Antibody Fv variants against a DUF2249 domain-containing protein

The target is a DUF2249 domain-containing protein: MSNEGKIVELDLRQMPPFERHDKIFEIWESLKPGEAIRIINDHNPKPLHYQFDVEQKGKYEWIDEQSGPKDWIAKIKRI

The starting Fv, numbered sequentially along its heavy (H:) and light (L:) chains: VH: QVQLVQSGAEVKKPGASVKVSCKASGYNFILYWYHWVRQAPGQGLEWMGYINQNFGATKYNEKFKGKATMTSDTSASTAYMELSSLRSDDTAVYYCARRRASKRSFDYWGQGTTVTVSS VL: DIVMTQSPSTLSASVGDRVTITCKASQSVGKFFAWYQQKPGKAPKLLISDASRLQSGVPSRFSGSGSGTEFTLTISSLQPDDFATYFCQQNRNVPYTFGQGTKLEIK

All structures and binding outcomes here are computed predictions, and none comes from an experiment.

The first mutant, H:p.Phe55Thr/L:p.Arg92Ser, comes back with predicted affinity down. In the starting design, our baseline, H:Phe55 rests against target His21 and L:Arg92 forms a salt bridge with target Glu26. The mutant cannot be placed reliably, so we can only infer that removing the ring, the charge or both is costly.

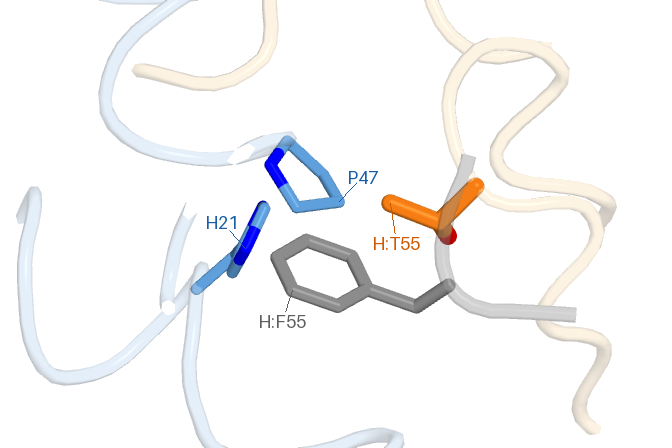
H:p.Phe55Thr beside target His21 and Pro47, with the old side chain gray, the new one orange and target residues blue. Dashes in these pictures mark polar contacts in a single prediction; the discussion ignores those that don't recur across predictions.

I would flag H:p.Arg99Tyr/L:p.Arg92Phe as probably looser than the baseline in the model. The arginines pair with target Asp22 and Glu26, respectively, and neutral aromatics cannot replace those salt bridges. That is a plausible cause, though there is no dependable pose to inspect.

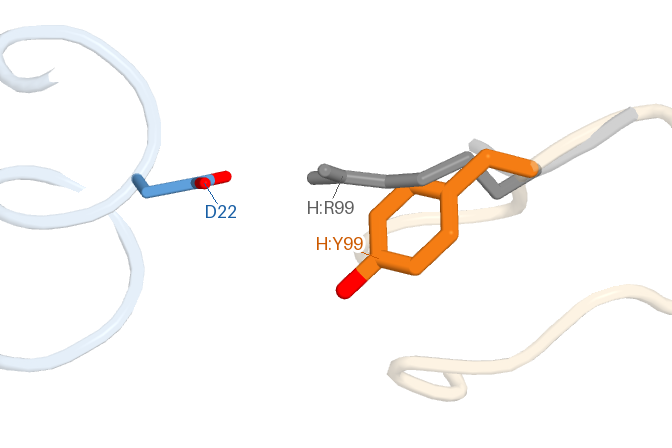
H:p.Arg99Tyr near target Asp22, with the mutant laid onto the earlier design's pose.

For H:p.Leu31Val/H:p.Trp33Tyr, the verdict is a predicted gain, and both edits enter the baseline. H:Val31 keeps leucine's packing against target Tyr50 and Val54 and adds a backbone hydrogen bond to Gln51. H:Tyr33 trades tryptophan's packing on target His21 and Asp22 for a hydrogen bond to His21. H:Asn54 also gains bonds to target Gln51 and the Pro47 backbone, so the smaller side chains may let neighbouring loops settle better.

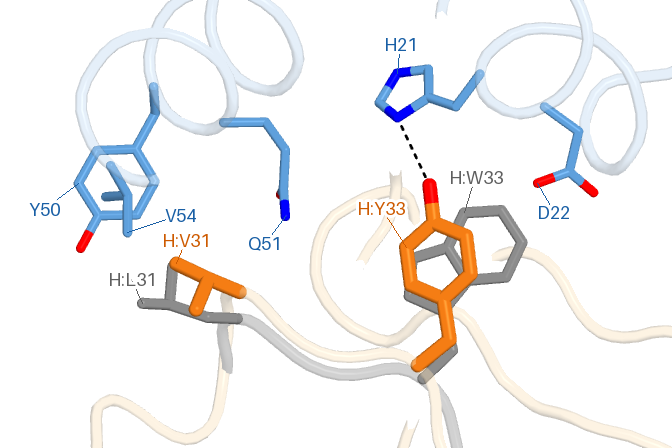
H:p.Leu31Val/H:p.Trp33Tyr with target His21, Asp22, Tyr50, Gln51 and Val54.

Following H:p.Arg99Leu/L:p.Arg92His, predicted binding is sharply reduced. The bridges to target Asp22 and Glu26 again lose their arginines, this time to a hydrocarbon and a mostly neutral imidazole. No trustworthy pose emerges, but I suspect this acidic patch needs positive partners.

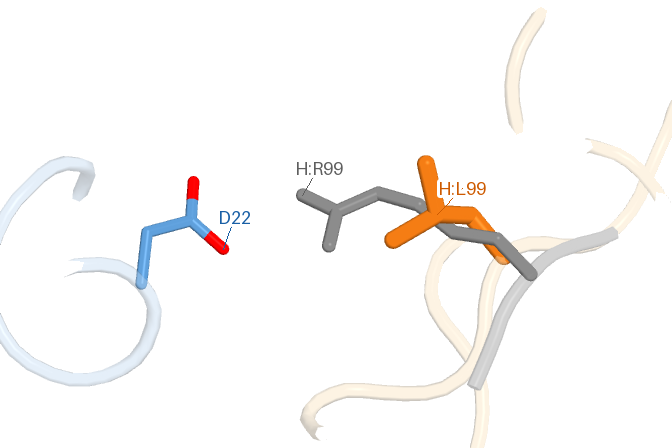
H:p.Arg99Leu near target Asp22, superimposed on the earlier design's pose.

As a variant of the baseline, H:p.Tyr33Gln/H:p.Ser102Glu is predicted to be a weaker binder. H:Tyr33 normally hydrogen-bonds to target His21, while H:Ser102 touches target Phe25 and bonds to Glu55. A carboxylate next to Glu55 could be repelled, although the mutant's placement is too uncertain to show this.

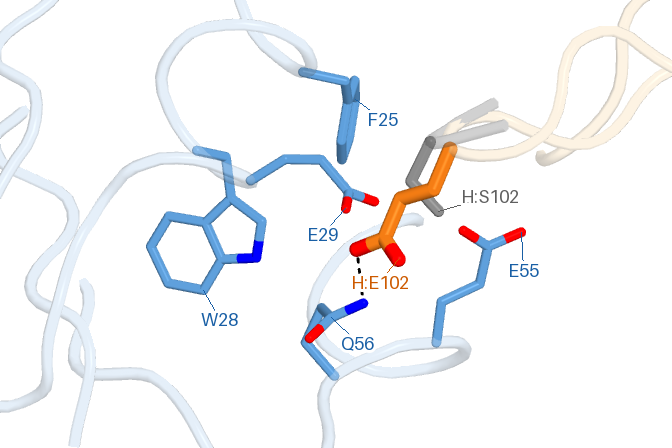
H:p.Ser102Glu among target Phe25, Trp28, Glu29, Glu55 and Gln56.

With H:p.Ile30Tyr/L:p.Val94Tyr, the modelled interaction is reinforced, and this mutant becomes the baseline. H:Tyr30 lies against target Tyr50, as isoleucine does. The bigger structural change is in CDR-L3: L:Val94 has no consistent partner, whereas L:Tyr94 reaches target Phe18 and Asp22 and hydrogen-bonds to the latter. That extra reach is an attractive explanation, but the two edits are not tested separately.

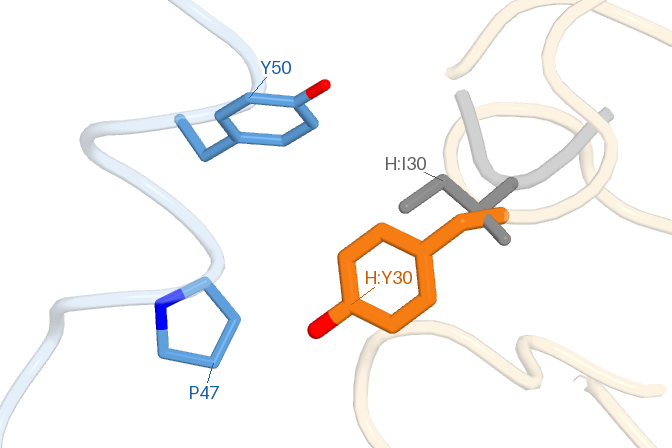
H:p.Ile30Tyr beside target Pro47 and Tyr50.

Mutant H:p.Tyr33Ser/H:p.Asn54His comes back with computed affinity far down. H:Tyr33 both touches and hydrogen-bonds to target His21, while the short serine makes no lasting contact. H:His54 bonds to target Gln51, which the asparagine only grazes in this baseline, but L:Tyr94 loses its packing on target Asp22. The new bond apparently cannot cover the losses.

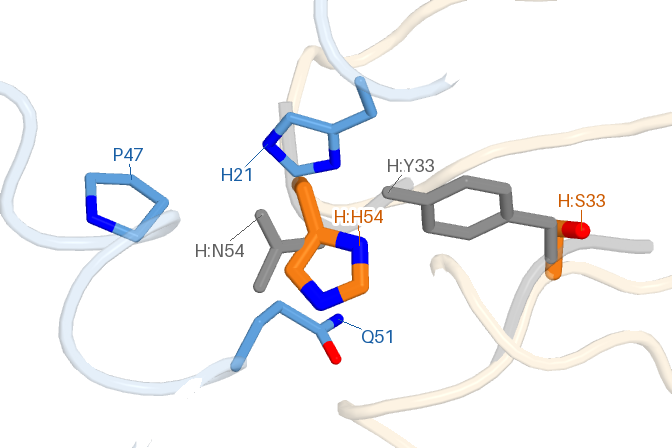
H:p.Tyr33Ser/H:p.Asn54His with target His21, Pro47 and Gln51.

The prediction flags H:p.Val31Gln/H:p.Ala101Tyr as probably looser than the baseline. H:Gln31 adds a hydrogen bond to target Tyr50 but gives up valine's packing on Gln51. H:Tyr101 keeps alanine's contacts with target Phe25, Gln51 and Glu55 and extends to His21, against which H:Tyr33 no longer packs. Crowding is possible, but the contacts do not clearly explain the loss.

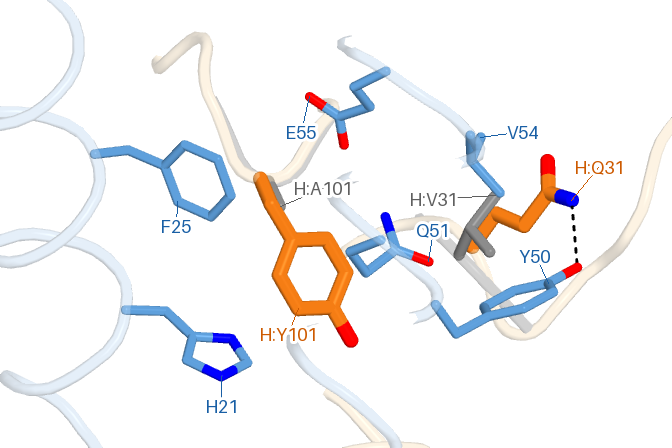
H:p.Val31Gln/H:p.Ala101Tyr with target His21, Phe25, Tyr50, Gln51, Val54 and Glu55.

For H:p.Ala57Val/L:p.Asn93Ser, the verdict is a large predicted gain, and both edits are carried forward. In CDR-H2, H:Ala57 touches target Pro17 and Phe18, and valine only Pro17. Nearby, however, H:Phe55 gains target Leu48 and Gln51, and H:Asn54 recovers its bond to the target Pro47 backbone, while H:Tyr33 and H:Tyr50 lose hydrogen bonds. Neither L:Asn93 nor L:Ser93 steadily engages the target. CDR-H2 may be seated better, though the edited residues' own contacts do not account for so large a change.

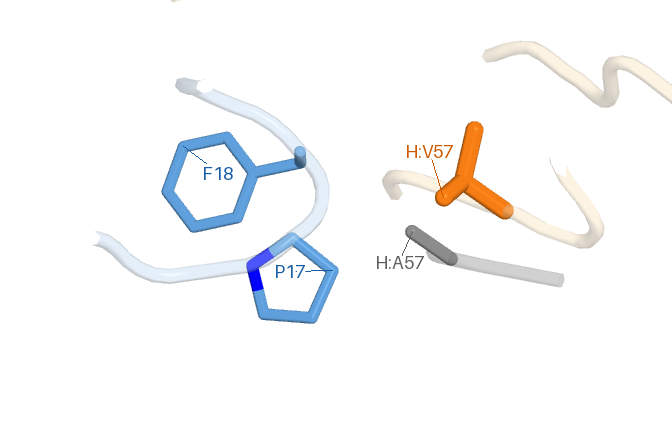
H:p.Ala57Val beside target Pro17 and Phe18.

Following H:p.Val31Thr/H:p.Phe55Leu, computed binding is reduced. H:Thr31 retains the backbone bond to target Gln51 but not valine's packing against it. H:Leu55 still meets target His21 and Pro47 but, unlike phenylalanine, misses Leu48 and Gln51. H:Asn54 also loses both hydrogen bonds, suggesting a slacker fit around target Gln51.

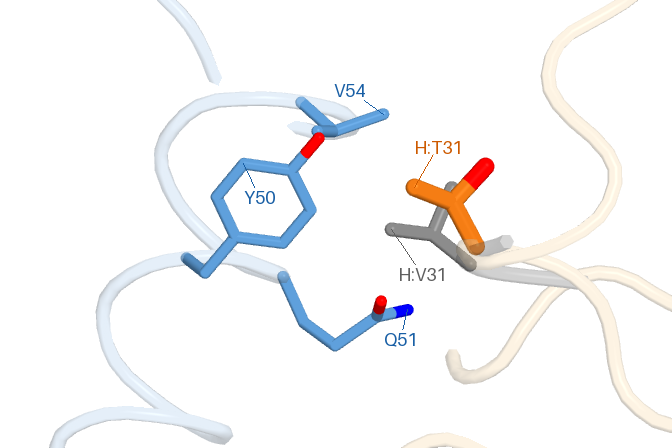
H:p.Val31Thr with target Tyr50, Gln51 and Val54.

As a variant of the baseline, H:p.Ser102Val/H:p.Arg104Tyr is expected to be a much weaker binder. H:Val102 preserves packing on target Phe25 and Glu29 but loses both of serine's hydrogen bonds to Glu55. H:Tyr104 exchanges arginine's salt bridge with target Glu26 for a bond to the Asp22 backbone. CDR-H3 thus gives up polar links to two carboxylates, and either loss could matter.

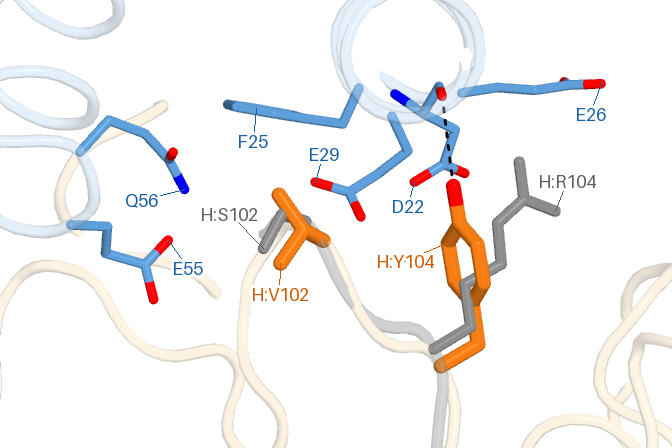
H:p.Ser102Val/H:p.Arg104Tyr with target Asp22, Phe25, Glu26, Glu29, Glu55 and Gln56.

Owing to H:p.Tyr30Trp/H:p.Ser102Ile, the predicted interaction is badly undermined. H:Trp30 adds target Pro47 to the existing Tyr50 contact, and H:Ile102 spreads across target Phe25, Phe52, Glu55 and Gln56. Yet serine's side-chain bond to Glu55 disappears, H:Asn54 loses its contacts, and L:Asp50 comes close to the like-charged target Glu29. The added hydrophobic contact seems a poor trade for the polar fit.

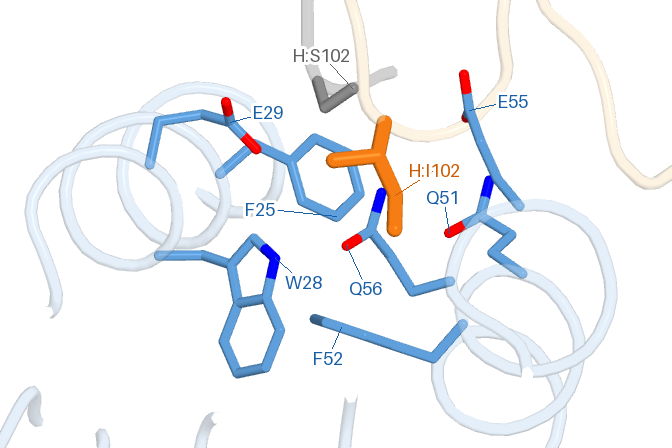
H:p.Ser102Ile among target residues including Phe25, Glu29, Phe52, Glu55 and Gln56.

Mutant H:p.Tyr33Trp/H:p.Ser102Lys comes back with predicted affinity down. H:Trp33 only brushes the target, much like the baseline's tyrosine. H:Lys102 keeps the backbone bond to target Glu55 but lacks serine's side-chain bond and Phe25 packing, and H:Lys103 loses its bridge to target Glu29. Even on an acidic surface, extra positive charge appears to need the proper geometry.

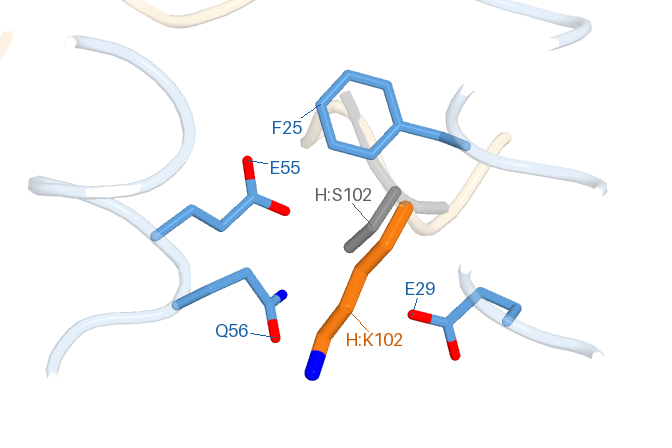
H:p.Ser102Lys with target Phe25, Glu29, Glu55 and Gln56.

I would flag H:p.Asn28Trp/L:p.Tyr94His as probably looser than the baseline in the calculation. H:Trp28 replaces asparagine's hydrogen bond to target Tyr50 with packing on Val54. L:His94 still touches target Phe18 but loses tyrosine's hold on Asp22, presumably because it is shorter. H:Arg100 also loses its salt bridge to target Glu55, leaving several possible causes.

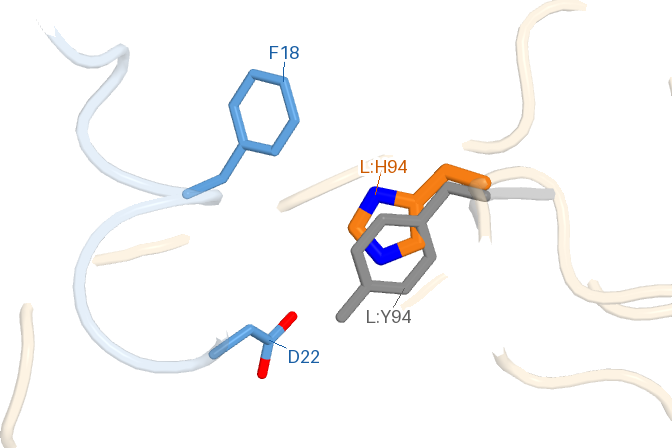
L:p.Tyr94His beside target Phe18 and Asp22.

For H:p.Asn54Gln/H:p.Phe55Asn, the verdict is a large predicted loss. H:Gln54 still touches target Pro47 and bonds to Gln51, but drops the bond to the Pro47 backbone. H:Asn55 finds no stable partner where phenylalanine covers target His21, Pro47, Leu48 and Gln51. Vacating that patch probably contributes, although the pair does not isolate it.

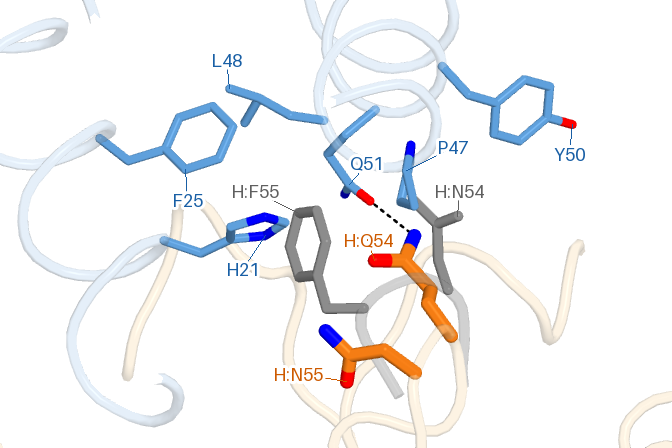
H:p.Asn54Gln/H:p.Phe55Asn with target His21, Phe25, Pro47, Leu48, Tyr50 and Gln51.

The best design overall is the ninth mutant, which accumulates H:p.Ile30Tyr/H:p.Leu31Val/H:p.Trp33Tyr/H:p.Ala57Val/L:p.Asn93Ser/L:p.Val94Tyr. Its interface is modelled with confidence, and it is predicted to bind far better than the start.

Its sequence is: VH: QVQLVQSGAEVKKPGASVKVSCKASGYNFYVYYYHWVRQAPGQGLEWMGYINQNFGVTKYNEKFKGKATMTSDTSASTAYMELSSLRSDDTAVYYCARRRASKRSFDYWGQGTTVTVSS VL: DIVMTQSPSTLSASVGDRVTITCKASQSVGKFFAWYQQKPGKAPKLLISDASRLQSGVPSRFSGSGSGTEFTLTISSLQPDDFATYFCQQNRSYPYTFGQGTKLEIK

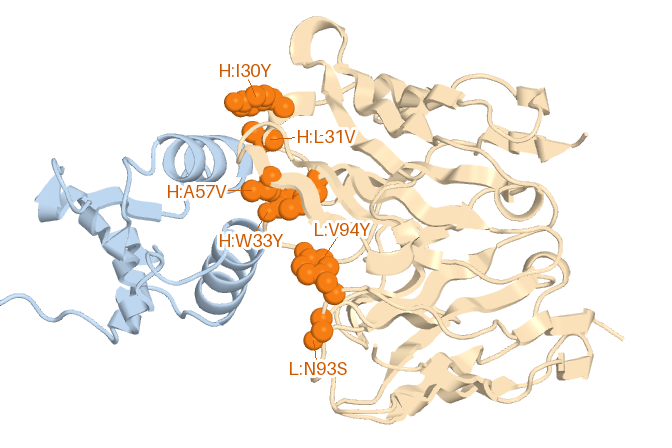
The whole final complex, with the target pale blue, the binder pale orange and side chains that differ from the start as orange spheres.

The predictions favor a binder that meets this target's acidic residues with well-placed positive ones: H:Arg99 for Asp22, H:Arg104 and L:Arg92 for Glu26, H:Lys103 for Glu29, and H:Arg100 for Glu55. Among those charges they favor small residues, H:Ala101 and especially H:Ser102, whose hydroxyl bonds to target Glu55.

Elsewhere they favor aromatic packing supported by hydrogen bonds. H:Phe55 and H:Asn54 cover the target around Pro47 and Gln51, with compact H:Val57 on Pro17. H:Asn28, H:Tyr30 and H:Val31 gather around target Tyr50, and L:Tyr94 offers a ring to target Phe18 and a hydroxyl to Asp22.

Because every mutant pairs two edits, preferences at single positions remain inferences. With that caveat, the predictions argue against neutralizing the bridging arginines, replacing H:Phe55 or L:Tyr94 with smaller residues, or enlarging H:Ser102, whether to an acidic, basic or hydrophobic side chain.